The target is the bacterial phenylacetate-CoA oxygenase/reductase subunit PaaK.

Target sequence: MSAAPQFHTLTVSHVDAEAANAVALSFHIPADLQSTFAFEPGQFLTLRATIEGQDVRRSYSICSTPQTLTRDGVLQVGIRAVDGGLFSNWATTQLKAGDTLQVMPPQGRFGVQRARALHRVGFAAGSGITPILSIMASTLESQAESKFTLVYGNRHMASVMFNEALQDLKDRYPDRLTLIHILSRQAQEVPLLEGRIDGGKVRAIITALLPVKSMDEVFVCGPEAMIEATEAALIDAGVSAKRVHSERFTSSTPTAPRKSSTTQTDPSKNAIQLRIVLDGKPYDMTMGPDDHVLDVALNHGLDLPYSCKGGVCCTCRAKVMEGKVEMSKNFTLEPWEMEQGFVLSCQARPTTASVVVSFDER

Starting minibinder: RRRRRRERRLQQQRLEILILEAYYLLTKKKVKNEEEFKRLSKEIWKKFHKKFKKYGLPISKEQFIEKLRELYRRFR

This is the structural model for those sequences.
């Protein structure tokens, strides 16, 4: 097998109802897979299932802690049903304890970047709570001198995902955890706590409750517009961009059908030459200038790591060994990674007559 | 028993939200000294007192003022 991560069969140990048409999905992790599924808070799992005859993959942030994995052999994700989402609607209505799923080991770059932070702050909306819950719980469990403040946007209290888990944490850490609920469809005693998390709201919270100097590390997860507005407001208020970390969830809408038009049996002598290195073996194929490396390779029958196909996760990361490519979208790779030749294969189009891409480099 | 535990949790959560809202109102007044802090906290208590009673929340005026003081220290 390649150095690329592989799917493992895991058993669902619990499916617990959560608000907002969501479930908390718990996996039993056998002892021989504990090191394989070790993770940093903020990372996600990619789940794979056959649903209505279709092979479907979706990524969900781990909302449990590394300590829970070590102590209990459990990993948990939160899944909210999304209109038109094949996987999320299946998972929230059909999945039961005892069922099995194919699960890729943890991936992702979202998480703690500073080893020492006295005050970490999370801005979450809806299911955006899932990676932030893991970061928050881990911070409180492992760093006795650290505090955490959560700003959590929802429609009303009845729609708060993981409300009981948040209260459990508040009960354990009453002096180190502050929970600030912003409710868009429920009246509160003060306007500060009503509405959505937008730029004005973030500035008002900073002014009234969270001085800029107190925010050593900030985590933002929720809808794209909320992320953009929160980042902009924090930076404008003087929070260093290096201290602000955001996680984008992929669109629940499946990507447009991926092209297979030019790479299968294209007789053109002007096609671009693509070599994929996987498990130390070369696979030669052709591609067109508008094709993406990942799609071409998948159409040739290679089993390669991917999830979002949208440039927001790093699961499809590969290294260009020869030739050059251009990425259509990149929300996750850092400049230093690109300087070393790493690309998101799902977004990579060739700009040279031949390209060699390795999935064995990490 | 499970129902009684959930009701207690909902009450505790509501208490925490109301305390935070009261703290926000206090911060808008830009308190300068201990005497002003106590006076304004008592005025804000009167505003929230009916809600504490309505929801059966077990908090005294003295506990309320101390919770506001703890938030002030936390957020300075």
């Amino acid at each position: 097998m390649s150095a690329a991560p592989q799917f493992h069969t895991l058993t669902v140990s619990h499916v617990d109802a959560e608000a907002a048409n969501a479930v908390a999905l718990s996996f039993h992790i056998p002892a021989d897979l504990q090191s394989t599924f070790a993770f940093e808070p903020g990372q996600f799992l990619t789940l794979r299932a056959t649903i209505e005859g279709q092979d479907v993959r979706r990524s969900y942030s781990i909302c449990s802690t590394p300590q829970t994995l070590t102590r209990d052999g459990v990993l948990q994700v939160g899944i909210r049903a999304v209109d038109g989402g094949l996987f999320s609607n299946w998972a929230t209505t059909q999945l039961k304890a005892g069922d099995t799923l194919q699960v890729m080991p943890p991936q992702g770059r979202f998480g703690v970047q500073r080893a020492r932070a006295l005050h970490r702050v999370g801005f979450a909306a809806g299911s955006g709570i899932t990676p932030i819950l893991s970061i928050m719980a881990s911070t409180l469990e492992s760093q006795a001198e650290s505090k955490f403040t959560l700003v959590y946007g929802n429609r009303h209290m009845a729609s708060v995902m993981f409300n009981e888990a948040l209260q459990d944490l508040k009960d354990r850490y009453p002096d180190r955890l502050t929970l600030i609920h912003i409710l868009s469809r429920q009246a509160q005693e003060v306007p500060l706590l009503e509405g959505r998390i937008d730029g004005g709201k973030v500035r008002a919270i900073i002014t009234a409750l969270l001085p800029v100097k107190s925010m050593d590390e900030v985590f933002v997860c929720g809808p794209e517009a909320m992320i953009e507005a929160t980042e902009a407001a924090l930076i404008d208020a003087g929070v260093s961009a290096k201290r602000v970390h955001s996680e984008r969830f992929t669109s629940s809408t499946p990507t447009a059908p991926r092209k297979s038009s030019t790479t299968q049996t294209d007789p053109s002598k002007n096609a671009i030459q693509l070599r994929i290195v996987l498990d130390g073996k070369p696979y030669d194929m052709t591609m067109g200038p508008d094709d993406h490396v990942l799609d071409v390779a998948l159409n040739h029958g290679l089993d390669l790591p991917y999830s979002c196909k949208g440039g927001v996760c790093c699961t499809c990361r590969a290294k260009v060994m020869e030739g050059k490519v251009e990425m259509s979208k990149n929300f996750t790779l850092e400049p230093w990674e690109m300087e070393q030749g790493f690309v998101l294969s799902c977004q990579a189009r060739p700009t040279t007559a031949s390209v060699v891409v390795s999935f064995d480099e990490r | 028993r499970r129902r009684r535990r959930r009701e207690r949790r909902l009450q505790q959560q509501r208490l925490e939200i109301l305390i935070l809202e009261a703290y926000y109102l206090l911060t808008k007044k830009k308190v300068k000294n201990e005497e002003e802090f106590k006076r304004l906290s008592k005025e804000i208590w009167k505003k929230f007192h009916k809600k504490f009673k309505k929801y059966g929340l077990p908090i005294s005026k003295e506990q309320f003022i101390e919770k506001l003081r703890e938030l002030y220290r936390r957020f300075r």

Every structure and binding outcome here comes from prediction, not measurement.

The first mutant, F75Y, has weaker predicted binding than the starting design, which remains the parent. F75, in binder helix 3, rests against the target's T178, L209 and L210. Tyrosine adds a hydroxyl that may be hard to accommodate on this largely nonpolar patch, although the mutant cannot be placed reliably on the target.

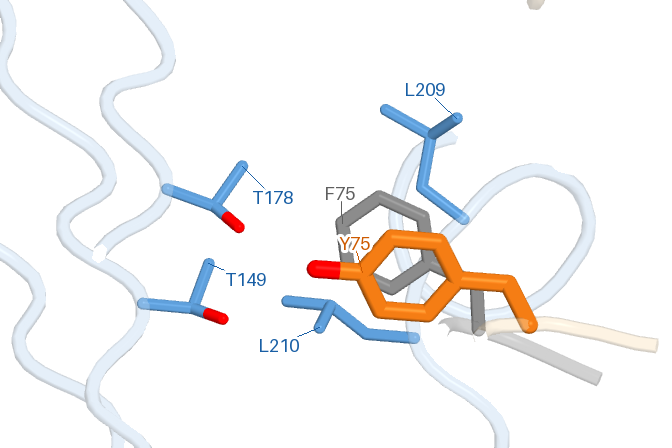
F75Y laid onto the parent's pose near T149, T178, L209 and L210, with the old side chain gray, the new one orange and target residues blue. Throughout, dashed lines are the polar contacts of just the one model drawn; the text counts only contacts that most of the models share.

L20E, in helix 1, is predicted to be severely damaging. The parent's leucine lies against the target's I180 and L209, whereas the mutant has no dependable pose. The likely cost is removing water from a carboxylate among hydrocarbon side chains that offer nothing in return.

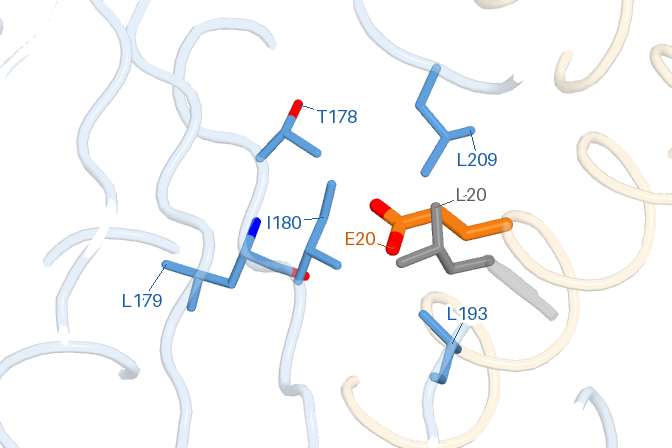
L20E with target residues T178, L179, I180, L193 and L209.

Q11R is predicted to be tolerated, without a gain, and is not kept. Neither side chain at this helix 1 position holds a contact with the target. A salt bridge appears elsewhere, between binder R5 and target E164, to no evident benefit.

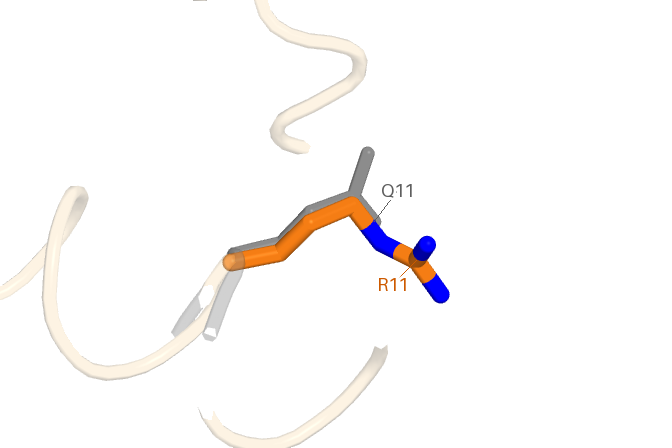
Q11R, with no target residue near enough to draw.

With L18Y, also in helix 1, predicted binding is essentially unchanged, and the parent stands. Leucine only grazes the target's E189, while the larger tyrosine lies against it. Extra contact with this charged loop residue seems to be worth little.

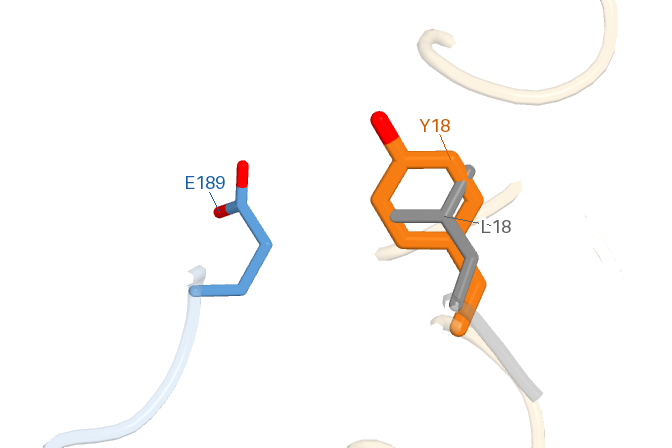
L18Y beside target E189.

R74H is predicted to be advantageous and gives the new parent. In helix 3, arginine touches the target's D175 and hydrogen-bonds to T178 and the P174 backbone, but sits near the positive charge of K170. Histidine instead fits against target K147, L177 and T178 and hydrogen-bonds to T149 and T178, while the binder backbone at positions 73 and 74 bonds to K147. A compact, mostly neutral ring plausibly relieves repulsion and lets the helix settle against the target's strands.

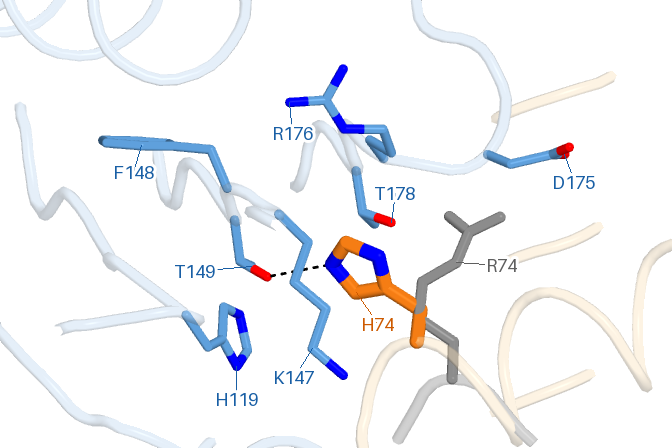
R74H among target residues including K147, T149, D175 and T178.

Against this parent, Q13H weakens predicted binding and is set aside. Glutamine, in helix 1, contacts the target's M157 and Q167 and hydrogen-bonds to N163. Histidine keeps M157 and reaches H181 but gives up Q167 and N163, suggesting that the flexible amide suits these polar partners better than a ring does.

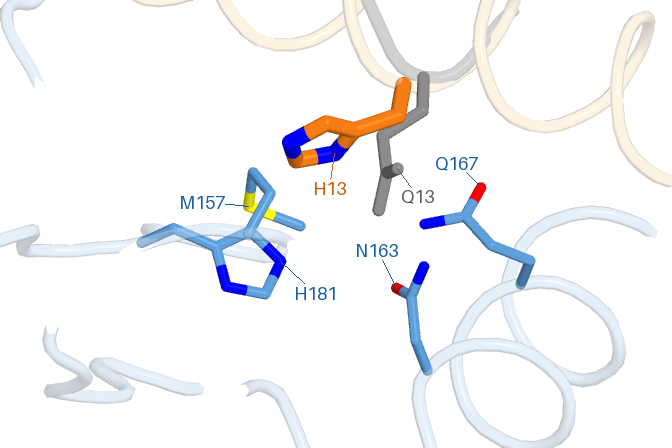
Q13H with target M157, N163, Q167 and H181.

Predicted binding is far weaker with H74E, so histidine stays. Glutamate forms a salt bridge with target K147, but the histidine's packing and hydrogen bonds disappear and the binder adopts a different pose. Since histidine outperforms both a positive and a negative residue here, fit and hydrogen bonding appear to matter more than charge pairing.

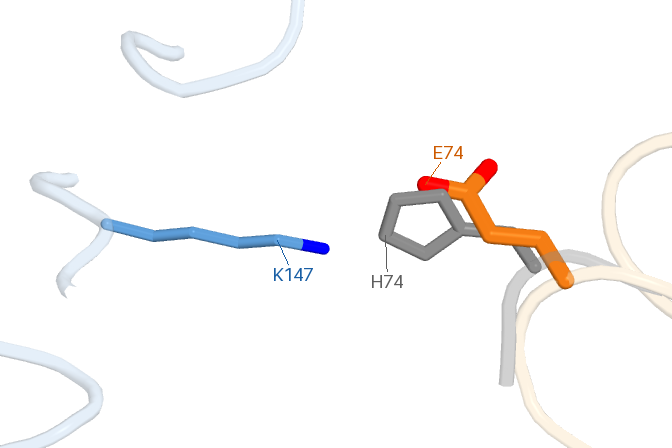
H74E beside target K147, with the parent laid onto the new pose.

R76P, at the binder's C terminus, is predicted to be very damaging. Arginine only brushes the target's K147 and S214, which hardly explains so large a loss, and the mutant yields no trustworthy pose. Proline may distort the backbone next to binder H74 and F75.

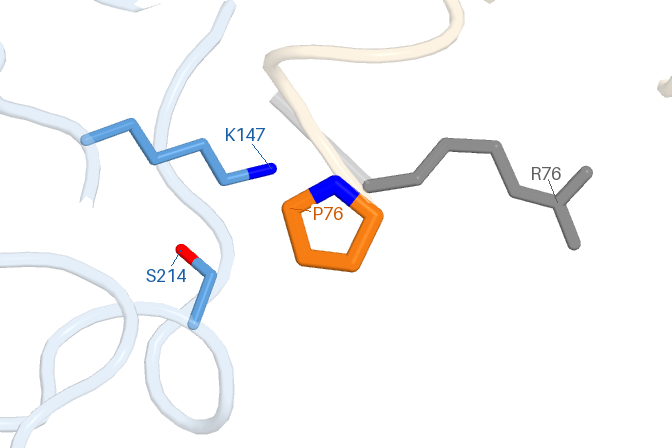
R76P near target K147 and S214.

L71V gives weaker predicted binding. The helix 3 leucine makes marginal contact with target T178, and valine makes no lasting contact at all. Shorter and less favorable in a helix, valine may support this part of the binder less well.

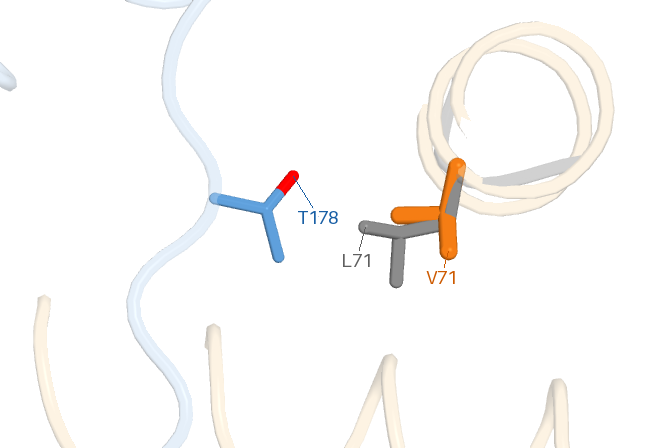
L71V beside target T178.

E70P is predicted to do severe damage. It removes a glutamate that lies near the like-charged D175 of the target, but no reliable complex emerges. Proline lacks the backbone amide hydrogen that a helix needs, so disruption of helix 3 probably outweighs any electrostatic relief.

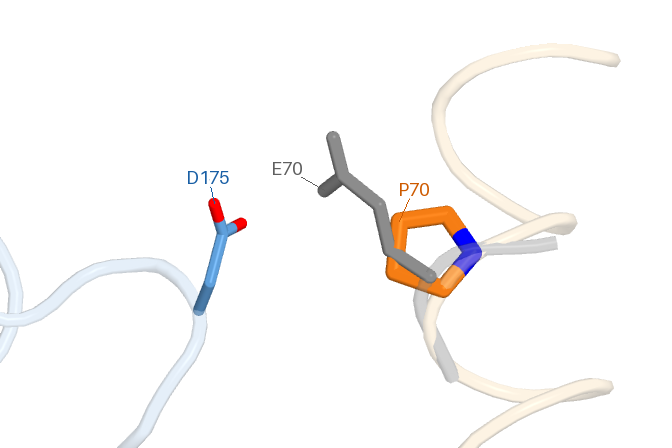
E70P beside target D175.

L71A makes predicted binding much weaker, and leucine is retained. Alanine loses the light touch on target T178, and binder Q13 also loses its contact with target M157. The decline from leucine through valine to alanine suggests that bulk at position 71 helps hold the binder's helices in place, since the direct contact seems too slight to account for it.

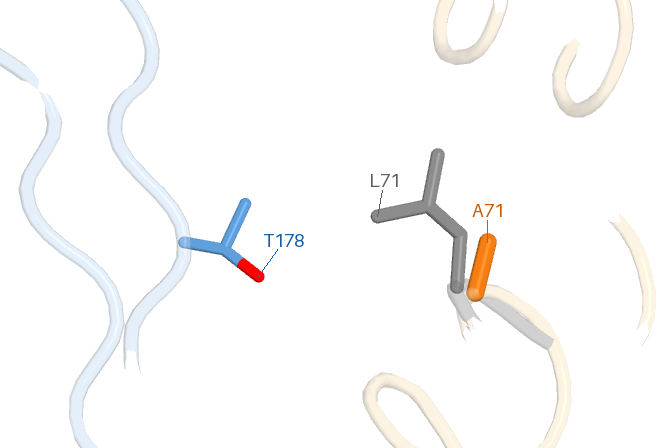
L71A with target T178.

L20V strengthens predicted binding and is carried forward alongside R74H. Valine touches the target's I180 and L193, just as leucine does in the parent. Contacts shift along helix 1: the salt bridge to target E164 passes from binder R9 to R5, binder Q13 trades packing against target Q167 for N163, and binder E16 leaves target K170. The local contacts do not explain the gain, but a smaller residue that is still nonpolar may let the whole helix seat better.

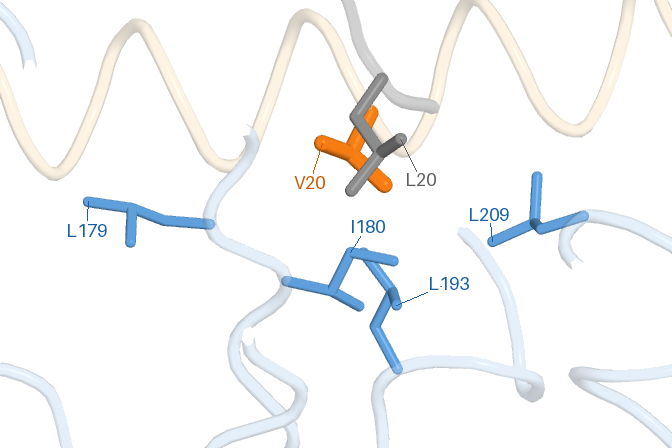
L20V with target L179, I180, L193 and L209.

R9K is predicted to be tolerated, with no advantage, and is not adopted. Lysine preserves the salt bridges from helix 1 to the target's D168 and D171 and still lies against E164 and Q167, although a backbone hydrogen bond to target N163 is lost. Positive charge, which both residues supply, seems to be what this acidic patch needs.

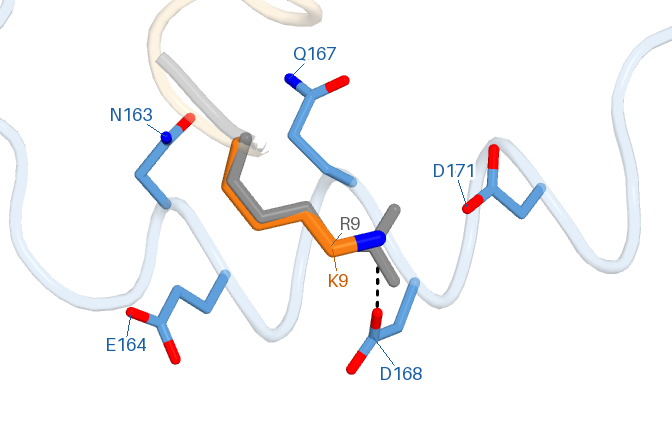
R9K with target N163, E164, Q167, D168 and D171.

E21S is predicted to be advantageous, and this mutant becomes the parent. The helix 1 glutamate contacts the target's E189, V190 and L193 and hydrogen-bonds to the backbone of E189 and V190. Serine touches only V190, but binder L18 and F48 now close against target E189. Removing a bulky negative side chain beside an acidic loop may be worth more than the hydrogen bonds surrendered.

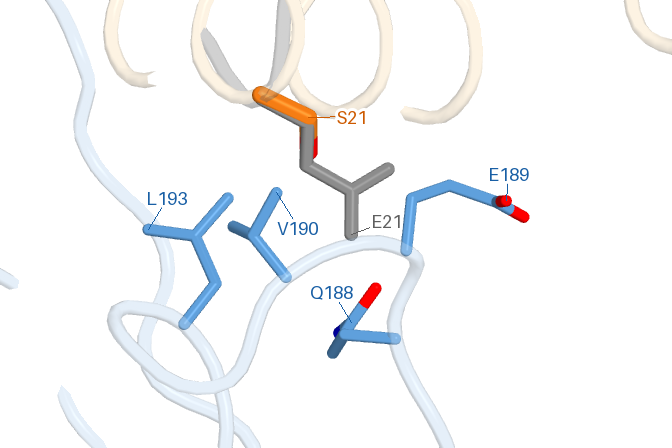
E21S with target Q188, E189, V190 and L193.

Y72Q leaves predicted binding about level, so tyrosine stays. Neither residue at this helix 3 position engages the target consistently, and a new contact between binder F75 and target I180 makes no apparent difference.

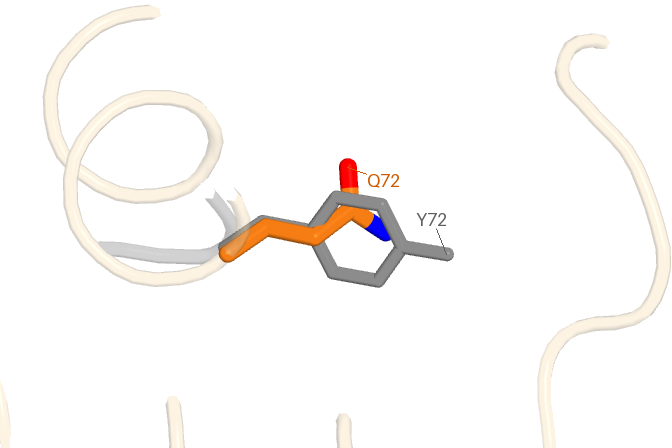
Y72Q, with no target residue within drawing range.

R6H is predicted to be tolerated but no better, and the parent is kept. Arginine, early in helix 1, only skims target A158, and histidine finds no regular partner. Binder R5 also stops packing against target E164, without evident cost.

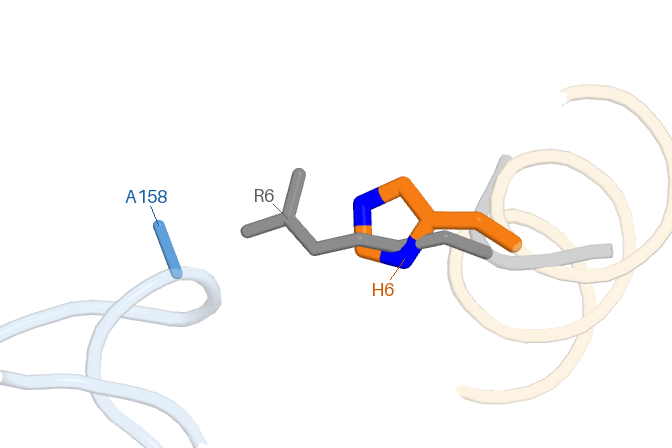
R6H near target A158.

The best design overall is L20V+E21S+R74H, with a confidently modelled interface and far stronger predicted binding than the starting minibinder.

Final sequence: RRRRRRERRLQQQRLEILIVSAYYLLTKKKVKNEEEFKRLSKEIWKKFHKKFKKYGLPISKEQFIEKLRELYRHFR

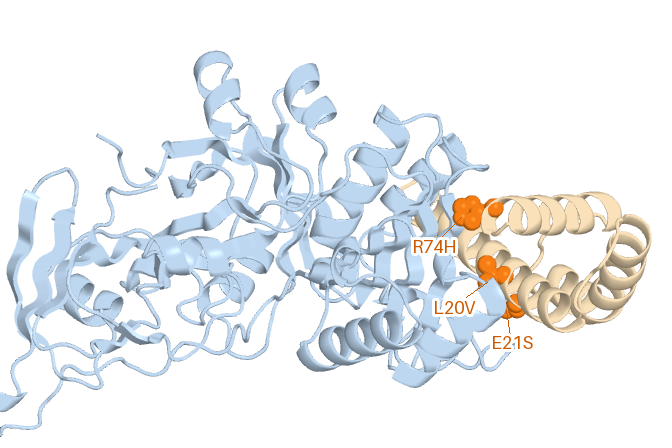
The final complex, with the target pale blue, the binder pale orange and the side chains of L20V+E21S+R74H as orange spheres.

The predictions favor a binder that meets PaaK mainly through helices 1 and 3, around a nonpolar center. Binder I17 lies on target M157 and H181, V20 on I180 and L193, and Y23, Y24 and L25 on the patch formed by V190, L192, A208 and L209. Position 20 does best with a compact hydrophobic residue, and position 75, facing target L209 and L210, prefers phenylalanine to tyrosine. Position 71 appears to need leucine's bulk despite its modest contact.

Around that center, the favored polar residues match their surroundings. Binder R5 and either arginine or lysine at position 9 face the acidic target helix bearing E164, D168 and D171. Glutamine at 13 hydrogen-bonds to target N163, and histidine at 74 to T149 and T178. A small, neutral serine suits position 21 beside target E189, which pairs with K51 of binder helix 2.

The predictions argue against glutamate at binder positions 20, 21 and 74, smaller side chains at 71, and proline within or just after helix 3. The substitutions tried at the peripheral positions 6, 11, 18 and 72 make little difference to predicted binding.